A binder to this PAS domain-containing protein from Alphaproteobacteria faced a mixed chemical problem. The site set greasy leucine, methionine and proline side chains beside arginines and polar groups, so covering the former risked burying the latter without partners. All structures and binding outcomes here were computed, and none was measured in an experiment.

Target sequence: MAMQHNPHSLDGGIDYTVVEVNEPAHPYSRRLLAYWRERLRADGPMLRSDFNPLDLPQLMGGMFVVEPVDGGSDMRYRLVGSENERRLGRKFTGELFSQCYSQEMAAEQIAFHNRIMQSEKPAFLQGNFLGLDLEHVRYEAAYFPVRVDERDLQVIGGLYDMADGKAE

Starting minibinder, 86 residues: MSESKSYILSMAIDADEPYDPDISPEKILNYLKEKYPDLSGLSLSPADENADIVVRIDGDPDLVSLVQFIYNFYFDDVEDNIEYEE

The predicted pose of the binder on its target:
Amino acid sequence: MAMQHNPHSLDGGIDYTVVEVNEPAHPYSRRLLAYWRERLRADGPMLRSDFNPLDLPQLMGGMFVVEPVDGGSDMRYRLVGSENERRLGRKFTGELFSQCYSQEMAAEQIAFHNRIMQSEKPAFLQGNFLGLDLEHVRYEAAYFPVRVDERDLQVIGGLYDMADGKAE
Amino acid sequence: MSESKSYILSMAIDADEPYDPDISPEKILNYLKEKYPDLSGLSLSPADENADIVVRIDGDPDLVSLVQFIYNFYFDDVEDNIEYEE
Repeated sequence: MAMQHNPHSLDGGIDYTVVEVNEPAHPYSRRLLAYWRERLRADGPMLRSDFNPLDLPQLMGGMFVVEPVDGGSDMRYRLVGSENERRLGRKFTGELFSQCYSQEMAAEQIAFHNRIMQSEKPAFLQGNFLGLDLEHVRYEAAYFPVRVDERDLQVIGGLYDMADGKAE
Repeated sequence: MSESKSYILSMAIDADEPYDPDISPEKILNYLKEKYPDLSGLSLSPADENADIVVRIDGDPDLVSLVQFIYNFYFDDVEDNIEYEE
């Protein structure tokens, strides 16, 4: 069967396969976890205002920021690093999850992000994208809840190619 | 000799409500100059038309992308434009 999921021509977005893991493996995901843990507050996750991306310049290209919309019925990529856009062949900043993913995967990603913000605990996925000539490239995605204000949370994350960490 | 490209990033920033209340476009610029002392072309100018602050960056594409990310990280309302020299 010919490849049918090209991000430049697809309606409904990108598909993937993933599993959730308890601990990050990629060195950059581990640096993000350590950075987030060092800034935990007694009553919750780190403040968005305490995150300085210049503390982690090598990680920026793989970073992204997600905000909930419509009370968490959808999510928006508030900001996506340039390495992610280059890897996936399109821009995501400003787009909704319902625009970026297939319908089923968007629902899964929305629920996943709501869980992270509700639990206030980080999460990690390992897997592959489908249909982008990336099926053989394994990646790790790390997700960290951050508090924007008294009512609102966001997710700061990183998406990193697991082969890059092996080059150490 | 390979050709190098020069990039000019222009950002119109509404700086009224940064994610960090202690951050301003000027503080970010000063921090970038300190951390990347070889970076040139960084400047701020008074806003014209509908923008509060304009940041101009003249540098290589990796540094331009880094600066674009940082300003968009701290400010919600950033309109940016990247121009290439040949």

In this first lead, the binder's second helix laid F69, I70 and F73 against a hydrophobic patch around target P53, M60 and L79, while its first helix covered target L54. Edits always refer to binder residues.

## Design 1

L66Q/Y74E seemed, by prediction, to hurt binding badly. Q66 still rested on target M60, but E74 lost the tyrosine's hydrogen bond to target N52 and its packing on P53. Binder Y19 also let go of target R48, V148 and Q154, so the disturbance reached beyond the edited helix.

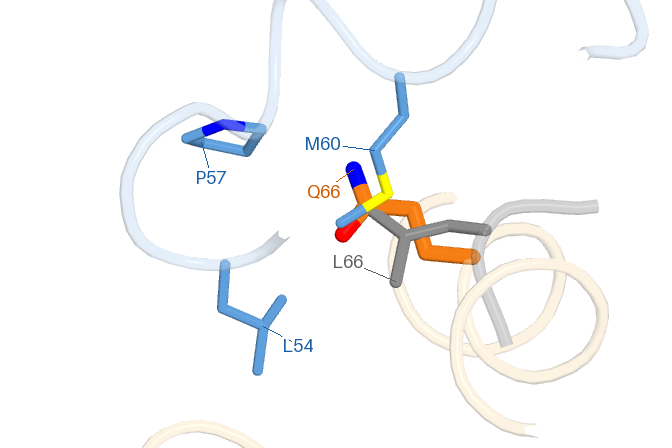
L66Q beside target L54, P57 and M60, with the old side chain gray, the new one orange and target residues blue. In every panel, a dashed line is a polar contact in that particular model; only those that persist from model to model count as bonds in the text.

## Design 2

With Y31R/K35M/I70A/F73L, predicted binding was far looser. No reliable complex emerged. F73 had sat among target F51, P53, V65, L79 and I156, and I70 against P53, L54 and M60. Shrinking both plausibly left that patch underfilled, though the first helix's contacts with target L54 were edited too.

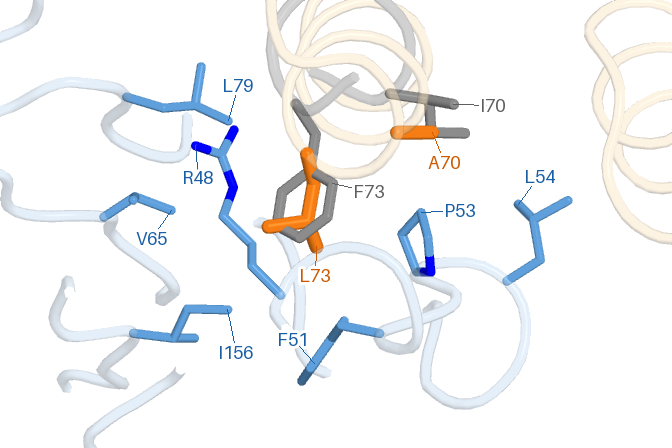
F73L and I70A near target F51, P53, L54, V65 and L79.

## Design 3

Against P21K/L66S/I70V/D76G, the current lead remained the better predicted binder. G76 gave up the salt bridge to target R78, V70 no longer reached target P53, and K21 lost proline's slight touch on target S49. S66 still met target M60. No one loss could be singled out.

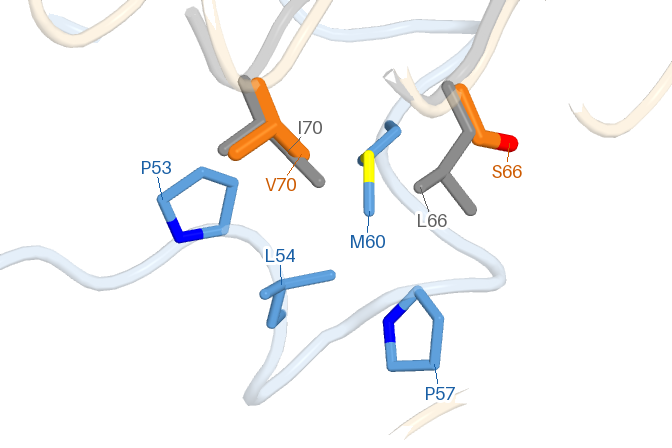
I70V and L66S near target P53, L54, P57 and M60.

## Design 4

For I70F/N72V/F75D/D76Q, the prediction was sharply reduced binding. The binder could not be placed with confidence. N72 and F75 had hydrogen-bonded to target R78 through their backbones, and D76 had paired with its charge. Disturbing that segment while enlarging position 70 may have spoiled the fit.

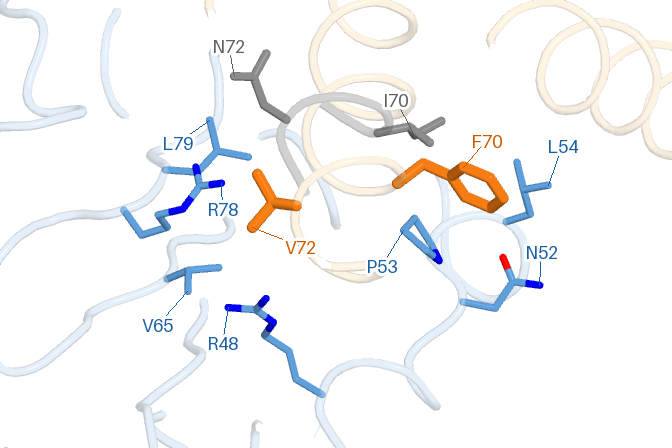
I70F and N72V near target P53, L54, R78 and L79.

## Design 5

In the P21K/Y31H variant, modelled recognition was poorer. H31 packed on target L54 as tyrosine had, and K21 again found no lasting partner. Both designs containing P21K had fallen behind, suggesting that proline's rigidity helped shape its loop, though that edit was never isolated.

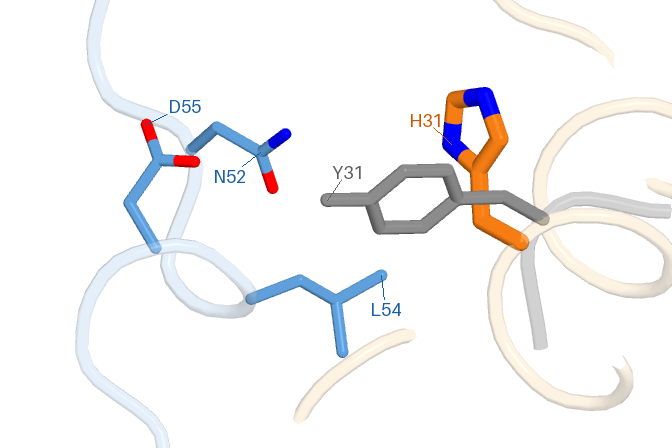
Y31H beside target N52, L54 and D55.

## Design 6

Y31E/D76K seemed to matter little for predicted binding, and the lead stayed. E31 still leaned on target L54. K76 replaced the salt bridge to target R78 with a backbone hydrogen bond, and binder F69 and Y74 added packing on target V80 and N52, respectively. Neither the ring at 31 nor the acid at 76 appeared essential.

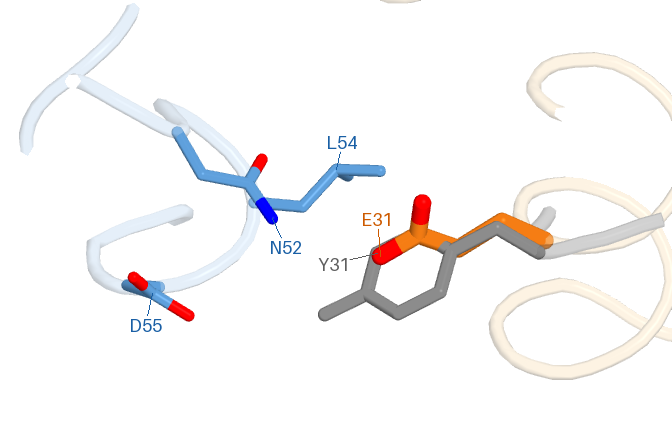
Y31E beside target N52, L54 and D55.

## Design 7

Introducing D16E/D20N/P61M/Y74H gave tighter predicted binding, and this design became the current lead. N20 kept its packing on target S49 and added a hydrogen bond to that residue's backbone. An amide can donate such a bond where a carboxylate cannot, making it a plausible contributor, though all the edits arrived together.

E16 and M61 made no lasting target contact. H74 lost the hydrogen bond to target N52 and only brushed the surface, while binder L32 and K35 stopped packing on target L54.

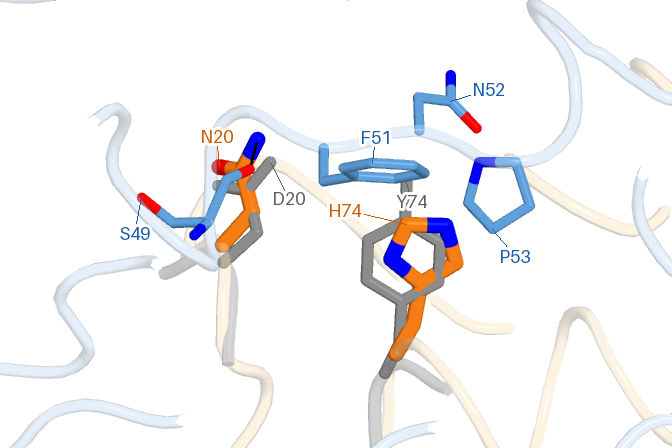
Y74H and D20N near target S49, F51, N52 and P53.

## Design 8

Against N20Q/Y36W/F73Y/F75N, the current lead was by far the better predicted binder. The longer Q20 lost target S49, and N75 lost the backbone bond to target R78. W36 packed on target P57, and Y73 added hydrogen bonds to the backbones of target R48 and F51. These gains evidently did not compensate, and burying a hydroxyl may have carried its own cost.

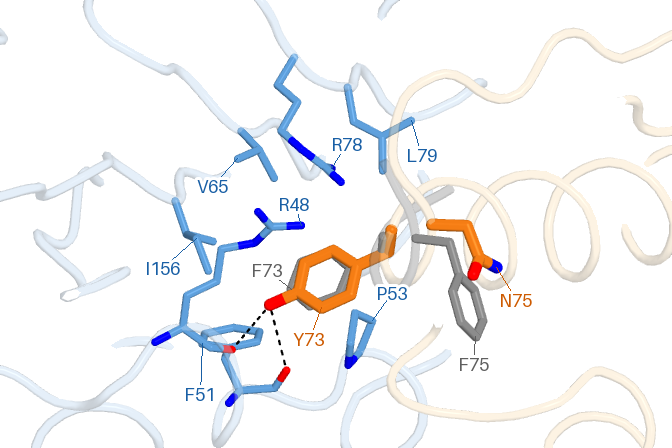
F73Y and F75N near target R48, F51, P53, R78 and L79.

## Design 9

The prediction for Y19F/L66Q/F69I/F73L was greatly reduced binding. No trustworthy arrangement was found. Y19F removed the hydroxyl available to target Q154, and both central phenylalanines became smaller aliphatic residues. F69 had spanned target P53, M60, M63, L79 and G81, a breadth that isoleucine probably could not cover.

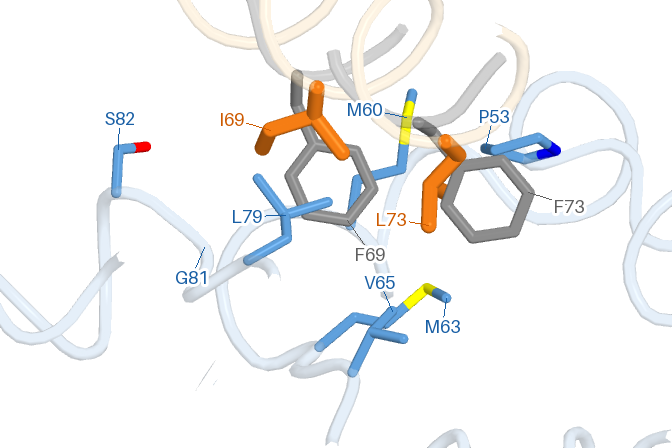
F73L and F69I near target P53, M60, M63, V65 and L79.

## Design 10

In the D62E/F69M/N72D/F75T variant, computed recognition was much poorer. Its placement was too uncertain to read contacts. Previously, D62 had formed a salt bridge with target R86, and N72 had packed on target L79. Adding charge against that leucine and losing the flat ring at 69 were both possible liabilities.

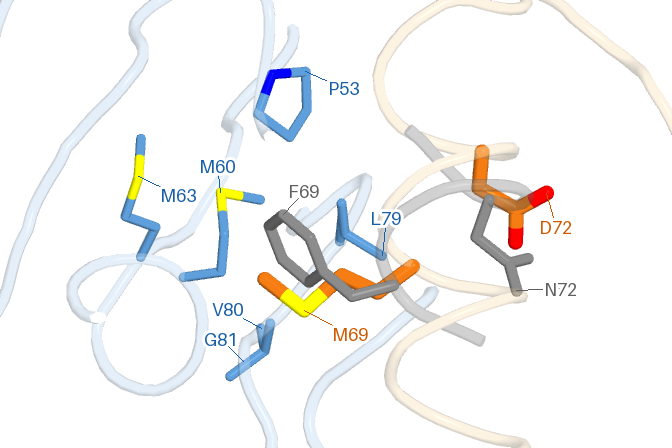
F69M and N72D near target P53, M60, M63 and L79.

## Design 11

S10T/Y36F/L66K/I70V seemed to leave predicted binding about unchanged and was not carried forward. T10 stayed off the target, while F36 and binder L32 picked up target L54. V70 kept target L54 and M60 but lost P53. K66 still packed on target M60, perhaps through its carbon chain, so leucine was not obligatory there.

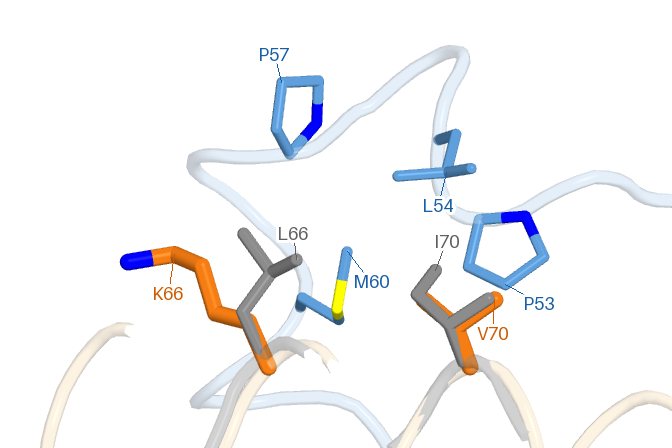
I70V and L66K near target P53, L54, P57 and M60.

## Design 12

With Y36F/S65D/F69W/I70M, predicted binding was looser. W69 extended to target F64 and V65 and hydrogen-bonded to the backbone of M60. D65 bonded to target S82 and F36 met target L54, while M70 lost target M60.

The binder also shifted, costing Y19 its packing on target R48 and V148, and N20 its bond to target S49. The bulkier ring may have gained local contact at this distant loop's expense.

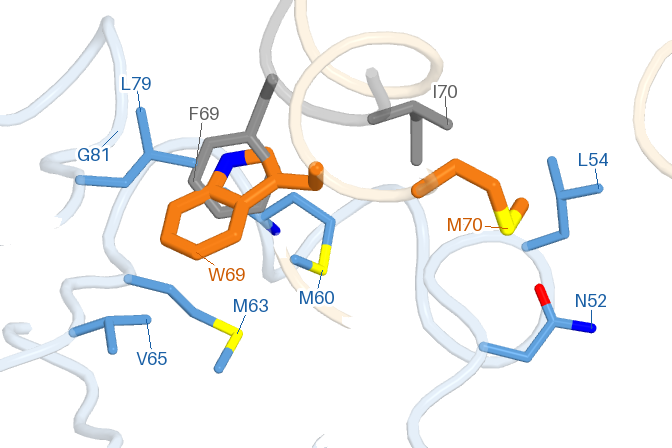
F69W and I70M near target L54, M60, M63, V65 and L79.

## Design 13

Against N20S/I70S/N72D/F73W, the current lead remained much the stronger predicted binder. S20 kept the bond to target S49 but not the packing, S70 only grazed target L54 and M60, and D72 lost the backbone bond to target R78. W73 reached target M63 but stopped packing on R48. Polar residues at 70 and 72 probably suited their greasy neighbours poorly, especially the charged one.

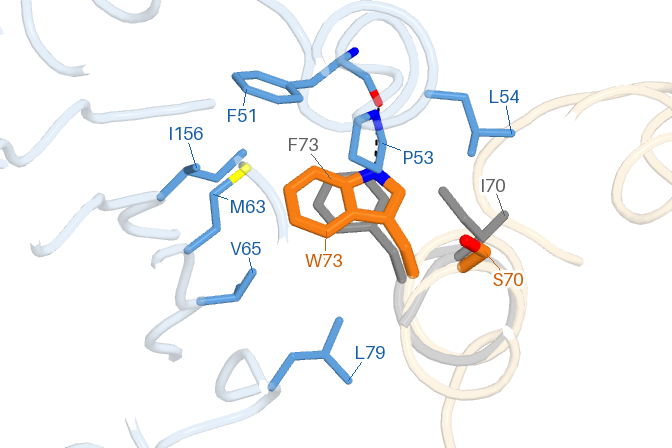
F73W and I70S near target F51, P53, L54, M63 and L79.

## Design 14

For I70V/Y84E, the prediction was enhanced binding, making this the current lead. V70 retained target L54 and M60 while releasing P53, and binder L32 regained target L54. Position 84 had no lasting target contact before or after. The contacts did not clearly explain the gain, and I70V had already appeared in weaker and unchanged designs.

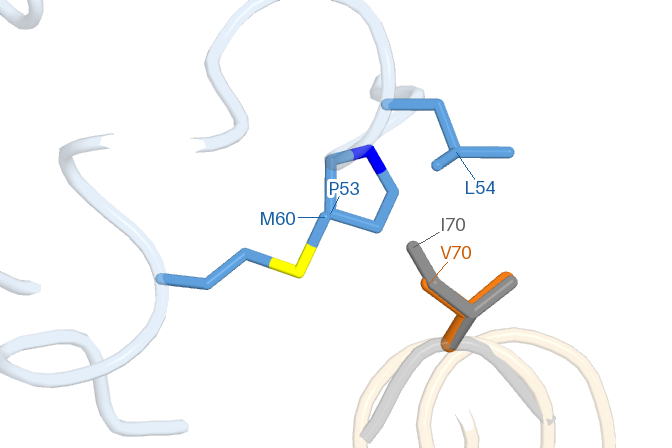
I70V beside target P53, L54 and M60.

## Design 15

In the L66R/F69H/F75L/E84M variant, predicted recognition was far poorer. No dependable complex formed. L66 had rested on target M60, and F75 had bonded to target R78 through its backbone. Histidine kept a ring at 69, but a smaller, polar one that probably matched the hydrophobic patch badly.

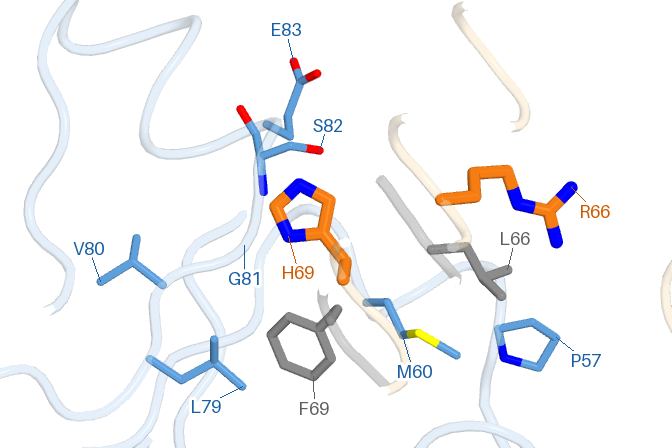
F69H and L66R near target P57, M60, L79 and G81, with the variant laid onto the earlier design's pose.

## Design 16

L29V/N72L seemed, by prediction, to hurt binding severely. Position 29 remained out of contact. L72 packed on target R48, V65, R78 and L79, but its backbone bond moved from R78 to R48. The binder shifted, gaining bonds to target S82 while Y19 and N20 lost theirs to target Q154 and S49. Leucine may have drawn the helix out of register, although altered internal packing at 29 could not be excluded.

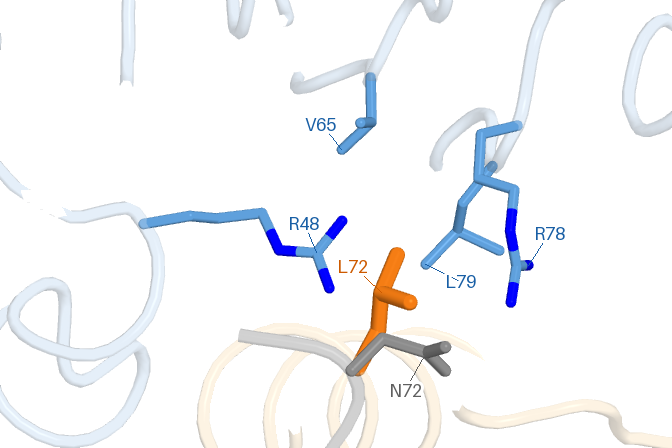
N72L near target R48, V65, R78 and L79, with the old binder laid onto the new pose.

## Design 17

Introducing F69Y/I82P gave far looser predicted binding. The binder's position was unresolved. A hydroxyl at 69 may have lacked a partner around target M60, M63 and L79. Alternatively, although I82 had no lasting target contact, proline there could have disrupted its strand and the fold.

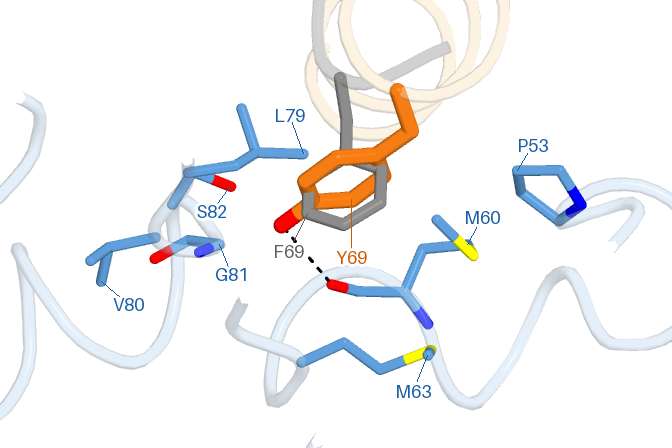
F69Y near target P53, M60, M63, L79 and G81.

## The final design

The best overall was design 14, which carried D16E/D20N/P61M/I70V/Y74H/Y84E relative to the start. It was predicted to bind better, with a confidently modelled interface.

Final sequence: MSESKSYILSMAIDAEEPYNPDISPEKILNYLKEKYPDLSGLSLSPADENADIVVRIDGDMDLVSLVQFVYNFHFDDVEDNIEEEE

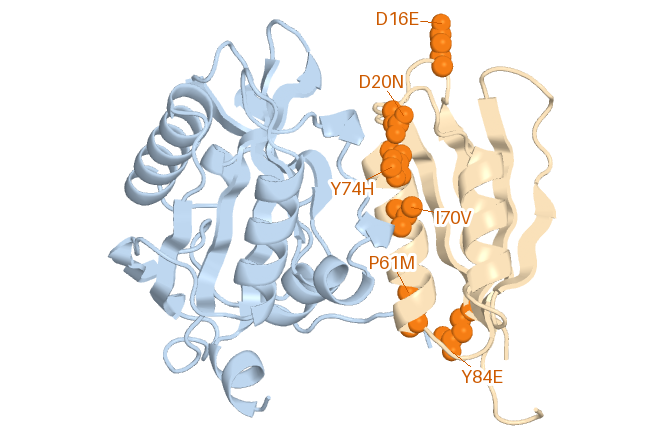
The whole final complex, with the target pale blue, the binder pale orange and side chains differing from the start as orange spheres.

## What the target wanted

The predictions favored phenylalanine at binder positions 69 and 73, covering the patch formed by target F51, P53, M60, M63, V65, L79 and I156. Every design replacing either fared worse, though always alongside other edits. Position 70 suited valine or isoleucine against target L54 and M60.

Around that core, the predictions favored keeping N72 and F75, whose backbones bonded to target R78, and a loop with Y19 against target R48, V148 and Q154, N20 at target S49, and proline at 21. Binder positions 31, 66 and 76 accepted some changes of charge.

The things to avoid were smaller, bulkier or more polar replacements for the central rings, proline in a binder strand, and extra local contact that pulled the Y19 loop off the target.